Scientist: The target is L-dopachrome isomerase from Pusillibacter faecalis: MPHIQVNATCPIDREQEQQLIAQIGDAISLLPGMKAEYLMIRLEDDCRLFFGGTGSCAFVEIDRFGRIPEEASQALTERLSDILERVLDISRDRMYLKYTENPYWGCHGRNF

The starting nanobody, numbered sequentially along its chain, is: EVQLVESGGGLVQAGGSLRLSCVASGIDVEDEVMAWYRQPPGNERDWVATIFDDDIKYADSVKGRFTVSRDNAKNTLYLQMNSLEPEDTATYYCWDAMEDIWGQGTLVTVSS

Modelled complex:
């Protein structure tokens, strides 16, 4: 039931894709009760994102059912920033991460 | 293998109280999105309450009368039902939303 979307200005090749899926999957456990098997990851590359300064940038969306504890969100932001710096060579100064708490989430044909 | 076993159902007079239990194995209830549903005779299953992490939601029809709690040491989810009315008569189920696993149900009959 968590969903993470990475929107990056740079291209993402197959090796980078595999690294992102694995490392973002491992990182989601920083949110209480989350497991990699619950996570849906969406990767968008070659995005038309315009952000001040120079070089690649990224916009990351993190969606989850229910409340996201502040401490857990801070830990996940740090970890995702590290992942995108290492895998995509995007400076953390050129990223935004946005968290959305969702009161409704459906799976198996039912809402929680 | 994930299993959920409800208990605590029975016959109670209107205005009375019951506590239902859902004992889990193969998962930790503290880490899961857990819910209570009820199926009145001849009707569809109706959502009663959901618990995830520290967040609890209730259906309007039970709010203020029913309370969800859990005992992590016993891996057990509870539904405390107070001020029972005949319309609360149903088979009550616990549900692990992410695993899509239901218990067998426990029957609650509220007599007028």
């Amino acid at each position: 039931m968590p969903h993470i979307q990475v929107n990056a200005t740079c291209p993402i090749d197959r090796e980078q894709e595999q690294q992102l899926i694995a490392q973002i999957g491992d990182a989601i456990s920083l949110l209480p009760g989350m497991k990699a098997e619950y996570l849906m990851i969406r990767l968008e590359d070659d995005c038309r994102l315009f952000f001040g300064g120079t070089g690649s940038c990224a916009f990351v969306e993190i969606d989850r059912f229910g409340r996201i504890p502040e401490e857990a969100s801070q830990a996940l932001t740090e970890r995702l920033s590290d992942i995108l710096e290492r895998v995509l060579d995007i400076s953390r100064d050129r990223m935004y991460l946005k968290y959305t708490e969702n009161p409704y989430w459906g799976c198996h044909g039912r809402n929680f | 293998e994930v299993q959920l076993v409800e208990s605590g159902g029975g016959l109670v007079q209107a205005g009375g109280s019951l506590r239902l239990s859902c004992v889990a194995s193969g998962i930790d209830v503290e880490d899961e999105v857990m819910a209570w549903y009820r199926q009145p005779p001849g009707n569809e299953r109706d959502w009663v309450a959901t618990i995830f992490d520290d967040d609890i939601k209730y259906a309007d029809s039970v709010k203020g009368r029913f309370t969800v709690s859990r005992d992590n040491a016993k891996n057990t989810l509870y539904l405390q039902m107070n001020s029972l009315e005949p319309e609360d008569t149903a088979t009550y189920y616990c549900w692990d939303a992410m695993e899509d696993i239901w218990g067998q149900g426990t029957l609650v009959t509220v007599s007028s």

All structures and binding outcomes here are predictions, with no measured affinities behind them.

In the binder, Val33 touches the target's Met1, Phe65 and Phe112, Asp55 forms a salt bridge with target Arg67, and Met98 meets target Met1, Tyr38 and Phe112. Are lysine in place of Val33, glutamate in place of Asp55 and arginine in place of Met98 expected to increase affinity?

Colleague: No; a large decrease is expected, and no reliable bound pose emerges. Two positive charges entering a hydrophobic patch are a likely cause.

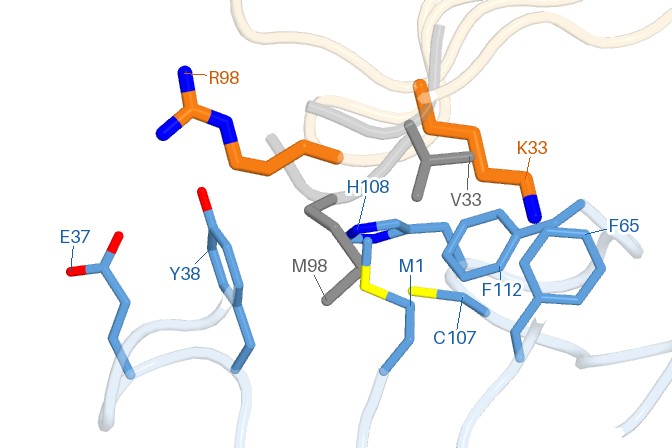
Arginine at 98 and lysine at 33 near target Met1, Tyr38, Phe65 and Phe112, with old side chains gray, new ones orange and target residues blue. Here and below, any dashes link polar atoms that lie close in one sampled model; the text goes by what most predictions agree on, which may be fewer bonds.

Scientist: Assume glutamate in place of Val33, tyrosine in place of Trp95 and threonine in place of Ala97. In CDR3, Trp95 lies against target Arg110 and Ala97 against target Phe112. Is binding predicted to drop?

Colleague: Yes, sharply, again without a dependable pose. Either charge probably suits position 33 poorly, since burying it beside aromatic rings strips away its water.

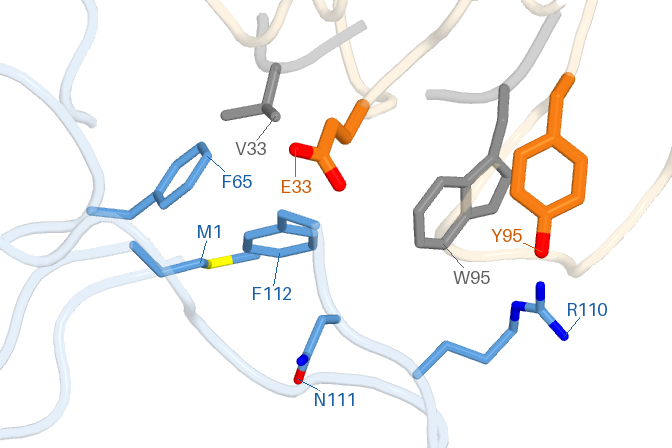
Glutamate at 33 and tyrosine at 95 with target Phe65, Arg110 and Phe112.

Scientist: What verdict would you give threonine in place of Asp28, phenylalanine in place of Asp55 and valine in place of Ala97? Asp28 has no lasting contact, while the other two meet target Arg67 and Phe112, respectively.

Colleague: Favourable; predicted binding goes up greatly, and all three mutations are carried forward. Phe55 gives up the salt bridge to rest on the target's Phe65, Gly66 and Pro103. Val97 still touches Phe112 and takes up a backbone hydrogen bond to target His108, which binder Met98 loses. Thr28 makes no steady contact. Covering nonpolar surface may be worth more than the ion pair, though no single mutation can take the credit.

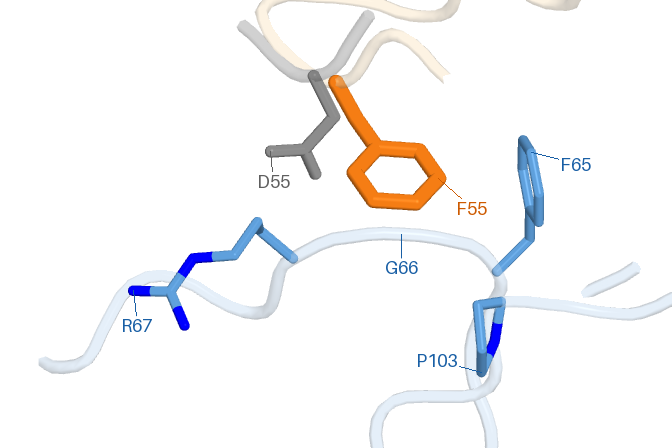
Phenylalanine in place of Asp55 beside target Phe65, Gly66, Arg67 and Pro103.

Scientist: Take leucine in place of the binder's Met34, which has no steady contact, with leucine in place of Phe55 and proline in place of Val97. Does that do anything to binding?

Colleague: Yes, it is predicted to weaken it. Leu34 stays out of contact and Pro97 keeps valine's partners, but Leu55 reaches only target Phe65. Leucine probably covers less of that surface than a flat ring.

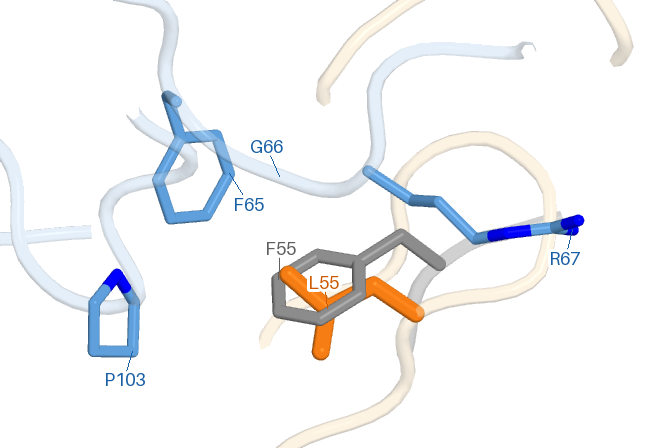
Leucine in place of Phe55 near target Phe65, Gly66 and Pro103.

Scientist: Are isoleucine in place of Val33, glutamate in place of Asp53 and phenylalanine in place of Met98 expected to increase affinity? Val33 now touches target Phe65 and Phe112, Asp53 grazes target Arg64, and Met98 meets target Met1 and Tyr38.

Colleague: No; little change is expected, so the best design so far stands. Ile33 adds target Met1, Glu53 meets target Pro32, and Phe98 adds target Glu37 and a backbone bond to His108. Positions 33 and 98 seem to tolerate these hydrophobic swaps, but the extra contacts bring no net gain.

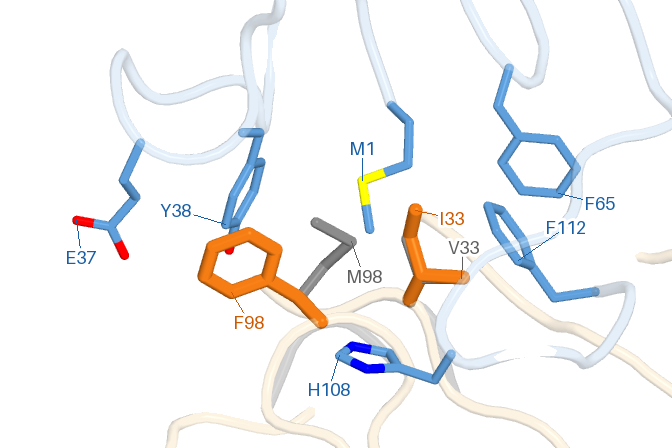
Phenylalanine at 98 and isoleucine at 33 among target Met1, Tyr38, Phe65 and Phe112.

Scientist: Assume lysine in place of Glu32, arginine in place of Val33 and leucine in place of Phe52. Glu32 brushes target Lys35 and Tyr38, while Phe52, in CDR2, nestles among target Met1, Gly33, Met34, Arg64 and Phe65. Is binding predicted to drop?

Colleague: Yes, steeply, with no trustworthy pose. Lys32 could repel Lys35, Arg33 brings charge to the hydrophobic patch, and Leu52 may underfill the ring's space.

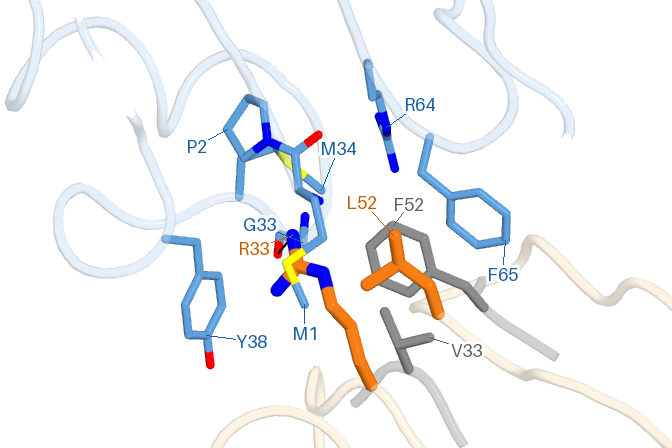
Leucine at 52 and arginine at 33 near target Met1, Met34, Arg64 and Phe65.

Scientist: What verdict would you give tyrosine in place of Phe52, histidine in place of Phe55 and phenylalanine in place of Val97? Both old rings touch target Phe65, and valine touches target Phe112.

Colleague: Unfavourable; predicted binding falls a long way, and the pose is uncertain. Aromatic character alone seems insufficient: two rings become more polar, and the third may be too big for its site.

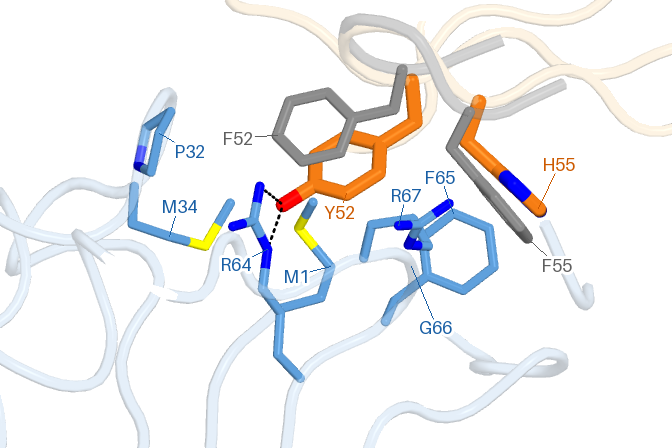
Tyrosine at 52 and histidine at 55 around target Arg64, Phe65 and Gly66.

Scientist: Lys57 lies on target Phe65 and hydrogen-bonds to the backbone of target Pro103 and Phe112, while Asp100 touches target His108. Do glutamate in place of Lys57, phenylalanine in place of Met98 and histidine in place of Asp100 do anything to binding?

Colleague: Yes, they are predicted to weaken it greatly, leaving no credible pose. Phe98 was tolerated earlier, so suspicion falls on the others. Glutamate, in particular, cannot donate lysine's hydrogen bonds.

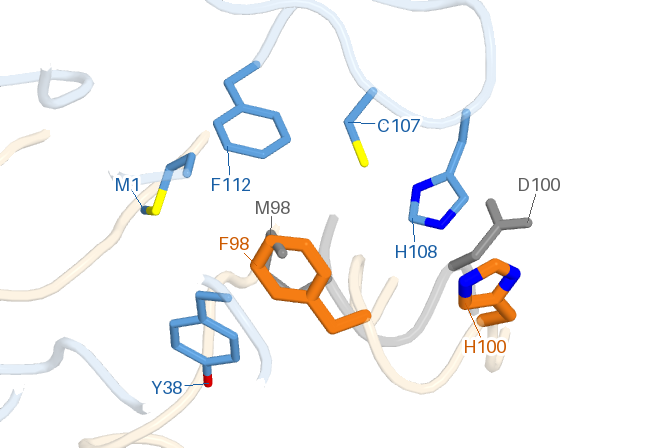
Phenylalanine at 98 and histidine at 100 near target Met1, Tyr38 and His108.

Scientist: Are isoleucine in place of Phe55, tyrosine in place of Trp95 and glutamate in place of Asp100 expected to increase affinity? Trp95 currently spans target His108 and Arg110.

Colleague: No; a large decrease is expected. Glu100 keeps His108, but Ile55 misses target Pro103 and Tyr95 holds no steady contact. The binder's framework Tyr37 also loses target Arg110 and Asn111. Tryptophan's broad face may be needed to support this side of the interface.

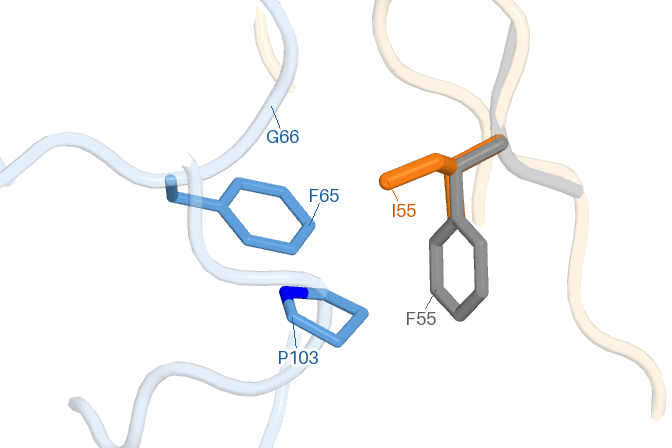
Isoleucine in place of Phe55 by target Phe65, Gly66 and Pro103, with the old binder laid onto the new pose.

Scientist: Assume tyrosine in place of Val33, tryptophan in place of Phe55 and glutamate in place of Asp100. The first two old residues share target Phe65, and the third meets His108. Is binding predicted to drop?

Colleague: Yes, heavily, and the variant finds no convincing pose. Two bulkier side chains may crowd Phe65.

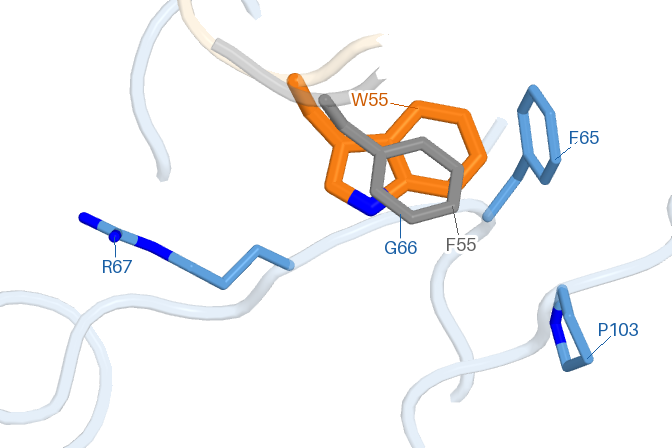
Tryptophan in place of Phe55 near target Phe65, Gly66, Arg67 and Pro103.

Scientist: What verdict would you give proline in place of Asp53, leucine in place of Phe55 and serine in place of Asp100? That alters the contacts with target Arg64, the Phe65 surface and His108.

Colleague: Unfavourable; predicted binding goes far down, with no settled pose. Leu55 already appeared in a weaker variant, and proline might additionally distort CDR2.

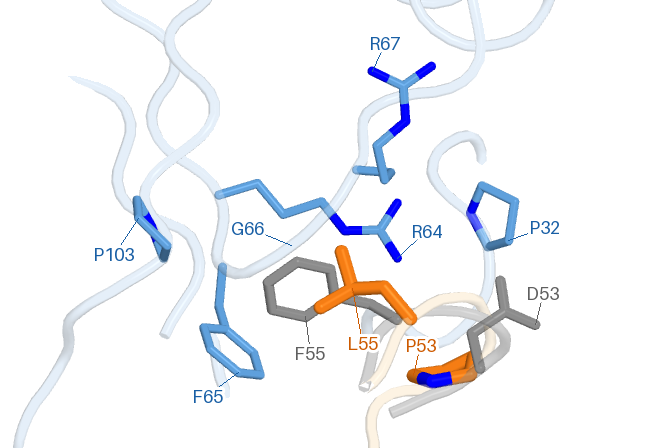
Leucine at 55 and proline at 53 near target Pro32, Arg64 and Phe65, with the variant laid onto the earlier design's pose.

Scientist: Do aspartate in place of Glu32, phenylalanine in place of Val33 and isoleucine in place of Met98 do anything to binding? The old residues meet target Lys35, Phe65 and Met1, respectively, among others.

Colleague: Yes, they are predicted to weaken it. The shorter Asp32 loses contact, while Ile98 keeps methionine's partners. Phe33 adds target Met34 and Tyr38, but binder Phe52 comes away from target Met1 and Phe65. The new ring may be displacing its neighbour.

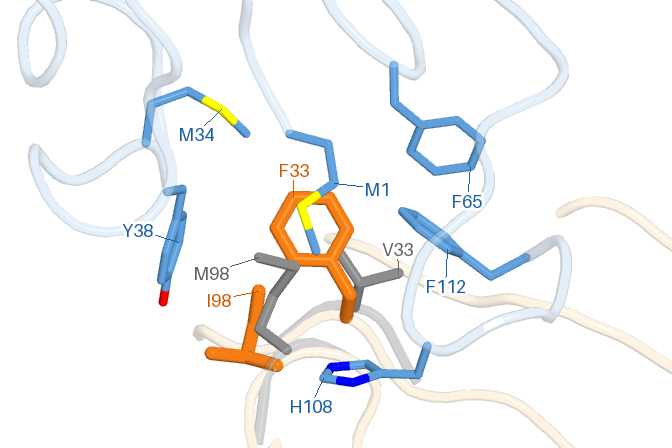
Phenylalanine at 33 and isoleucine at 98 among target Met1, Met34, Tyr38 and Phe65.

Scientist: Are glutamine in place of Glu32, isoleucine in place of Phe52 and leucine in place of Asp100 expected to increase affinity? These positions face target Lys35, the site between Met1 and Phe65, and His108.

Colleague: No; a large decrease is expected, with no reliable pose. As with leucine, a branched chain at 52 may be a poor substitute for the ring, though the lost negative charges could also matter.

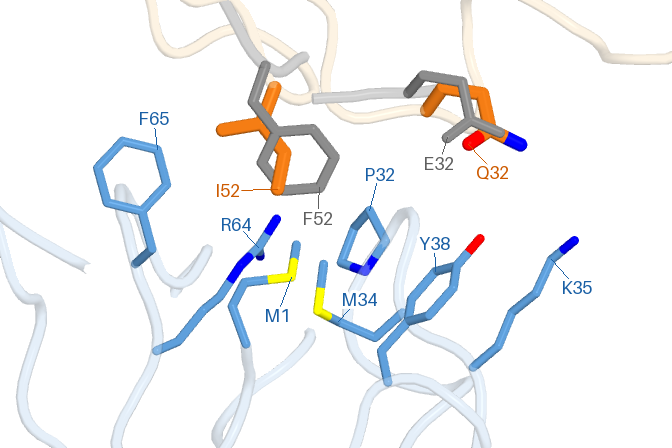
Isoleucine at 52 and glutamine at 32 near target Met1, Lys35, Arg64 and Phe65.

Scientist: Assume methionine in place of Val33, tyrosine in place of Val97 and asparagine in place of Asp100. Both valines touch target Phe112, and the aspartate touches His108. Is binding predicted to drop?

Colleague: Yes, markedly, and the pose is again unresolved. The space around Phe112 may be too tight for longer side chains.

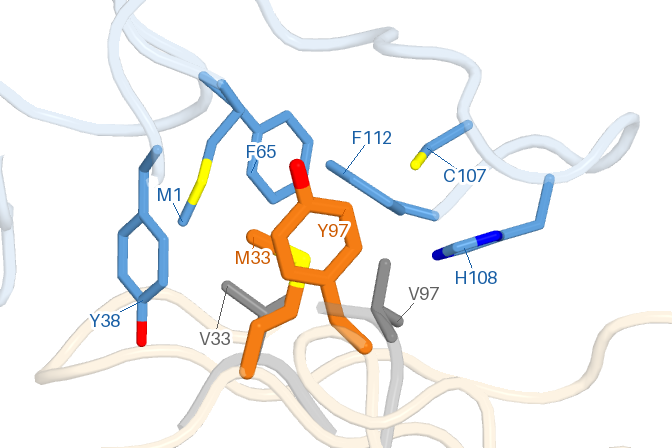
Tyrosine at 97 and methionine at 33 near target Phe65, His108 and Phe112.

Scientist: What verdict would you give alanine in place of Val33, glutamate in place of Phe52 and arginine in place of Lys57? All three old residues touch target Phe65.

Colleague: Unfavourable; predicted binding goes down. Ala33 only skims target Met1 and Phe112. Glu52 forms a salt bridge with target Arg64 but loses Gly33 and Met34. Arg57 keeps target Pro103 and gains Tyr104, leaving Phe65 and Phe112. The new polar bonds apparently fail to repay the lost packing.

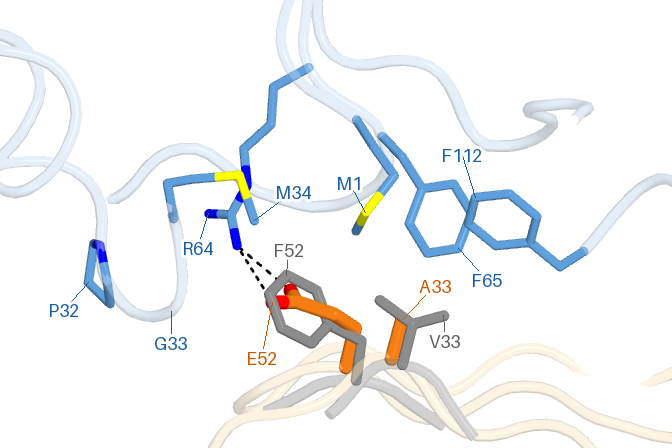
Glutamate at 52 and alanine at 33 with target Met1, Arg64, Phe65 and Phe112.

Scientist: Do tyrosine in place of Asp53, aspartate in place of Glu99 and asparagine in place of Asp100 do anything to binding? Asp53 and Glu99 make only glancing contact with target Arg64 and Tyr38, respectively, and Asp100 touches His108.

Colleague: Yes, they are predicted to strengthen it, making this the best design so far. Tyr53 lies on the target's Pro32 and Gly33 and hydrogen-bonds to the Gly33 backbone. Asn100 keeps His108, and binder Met98 regains its backbone bond there. Asp99 sits near the like-charged target Glu37, so the tyrosine's new foothold is the likeliest help, though it is not isolated.

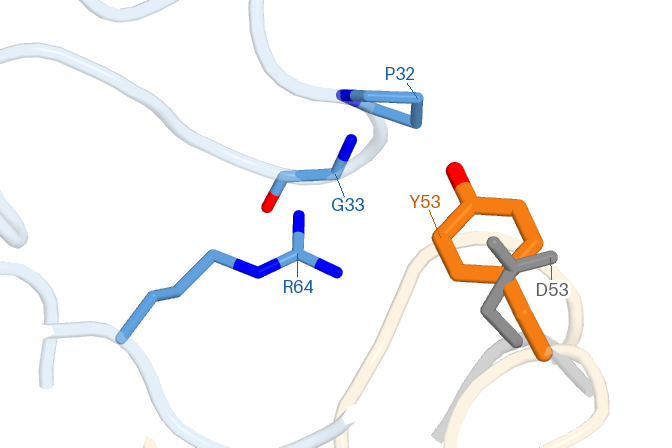
Tyrosine in place of Asp53 beside target Pro32, Gly33 and Arg64.

Scientist: Starting from that design, are leucine in place of Tyr53, tyrosine in place of Lys57 and phenylalanine in place of Val97 expected to increase affinity? The old residues hydrogen-bond to target Gly33, Pro103 and His108, respectively.

Colleague: No; a large decrease is expected, without a dependable pose. Every variant with a ring at 97 has fared this way, which suggests crowding, although the polar groups at 53 and 57 change too.

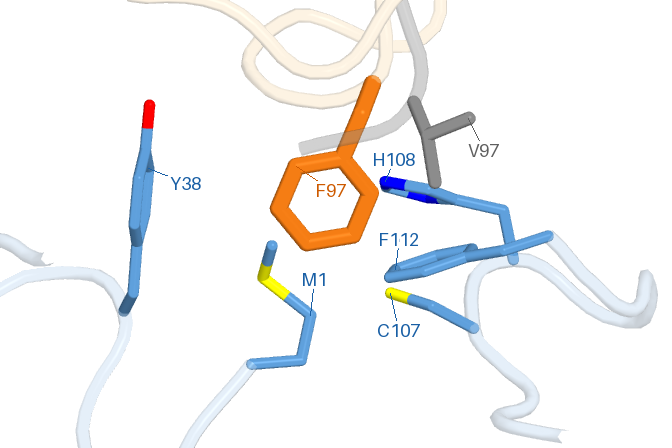
Phenylalanine in place of Val97 near target Tyr38, His108 and Phe112.

Scientist: Assume threonine in place of Asp31, glutamine in place of Phe52 and threonine in place of Val97. Asp31 grazes target Gly33, Phe52 sits by target Met1 and Phe65, and Val97 meets Phe112. Is binding predicted to drop?

Colleague: Yes, it is predicted to drop. Thr31 touches target Pro32 and Thr97 keeps valine's contacts. Gln52 shifts to target Gly66 and Arg67, and binder Tyr53 loses its hydrogen bond. Vacating the ring's hydrophobic site probably costs more than the new contacts return.

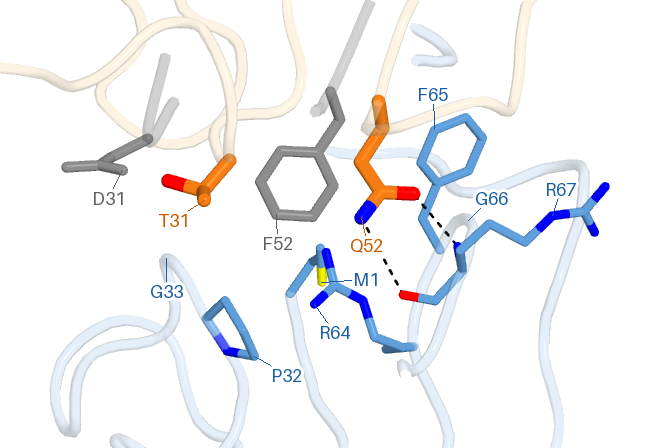
Glutamine at 52 and threonine at 31 with target Pro32, Phe65, Gly66 and Arg67.

Scientist: What verdict would you give lysine in place of Tyr53, proline in place of Phe55 and tyrosine in place of Asn100? These now cover target Pro32, Phe65 and His108, respectively.

Colleague: Unfavourable; predicted binding falls steeply, with no credible pose. Removing two CDR2 rings probably sacrifices much of that loop's packing.

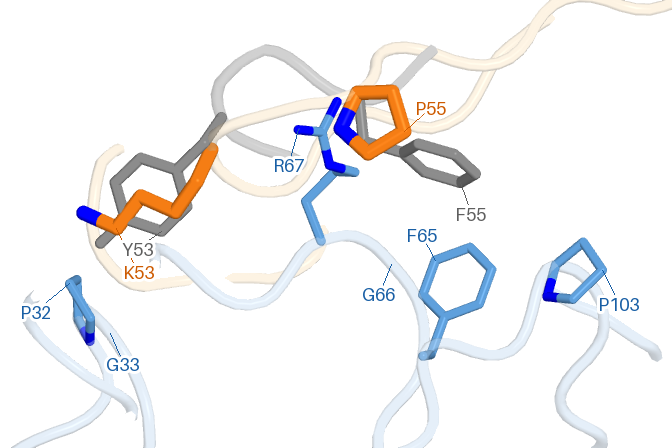
Proline at 55 and lysine at 53 near target Pro32, Gly33, Phe65 and Pro103.

Scientist: Which design comes out best overall?

Colleague: The one carrying Thr28, Tyr53, Phe55, Val97, Asp99 and Asn100. It is predicted to bind far better than the start, with moderate confidence in its interface: EVQLVESGGGLVQAGGSLRLSCVASGITVEDEVMAWYRQPPGNERDWVATIFYDFIKYADSVKGRFTVSRDNAKNTLYLQMNSLEPEDTATYYCWDVMDNIWGQGTLVTVSS

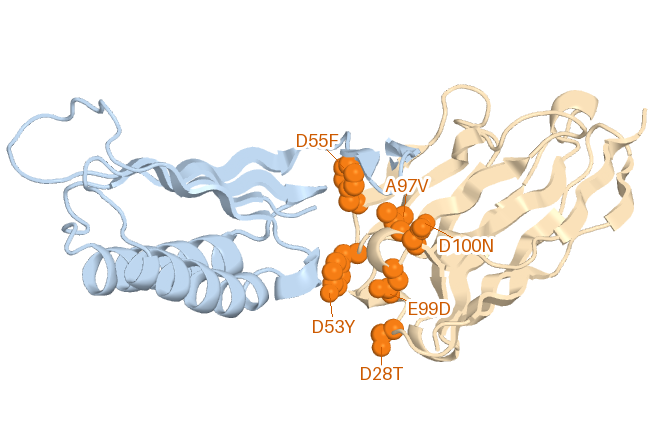
The final complex, with the target pale blue, the binder pale orange and side chains that differ from the start as orange spheres.

Scientist: What does this target want from a binder?

Colleague: The predictions favour hydrophobic cover over the target's Met1, Phe65 and Phe112. On the binder, that means phenylalanine at 52 and 55, valine or isoleucine at 33, compact valine at 97, and methionine or perhaps phenylalanine at 98. Around that core they favour Tyr53 on the target's Pro32 and Gly33, Lys57 donating hydrogen bonds to the target backbone, and Trp95 against target His108 and Arg110.

They disfavour charge or extra bulk at 33, rings at 97, and replacing either phenylalanine, even to gain a salt bridge. Because the mutations came in groups, each of these preferences remains an inference.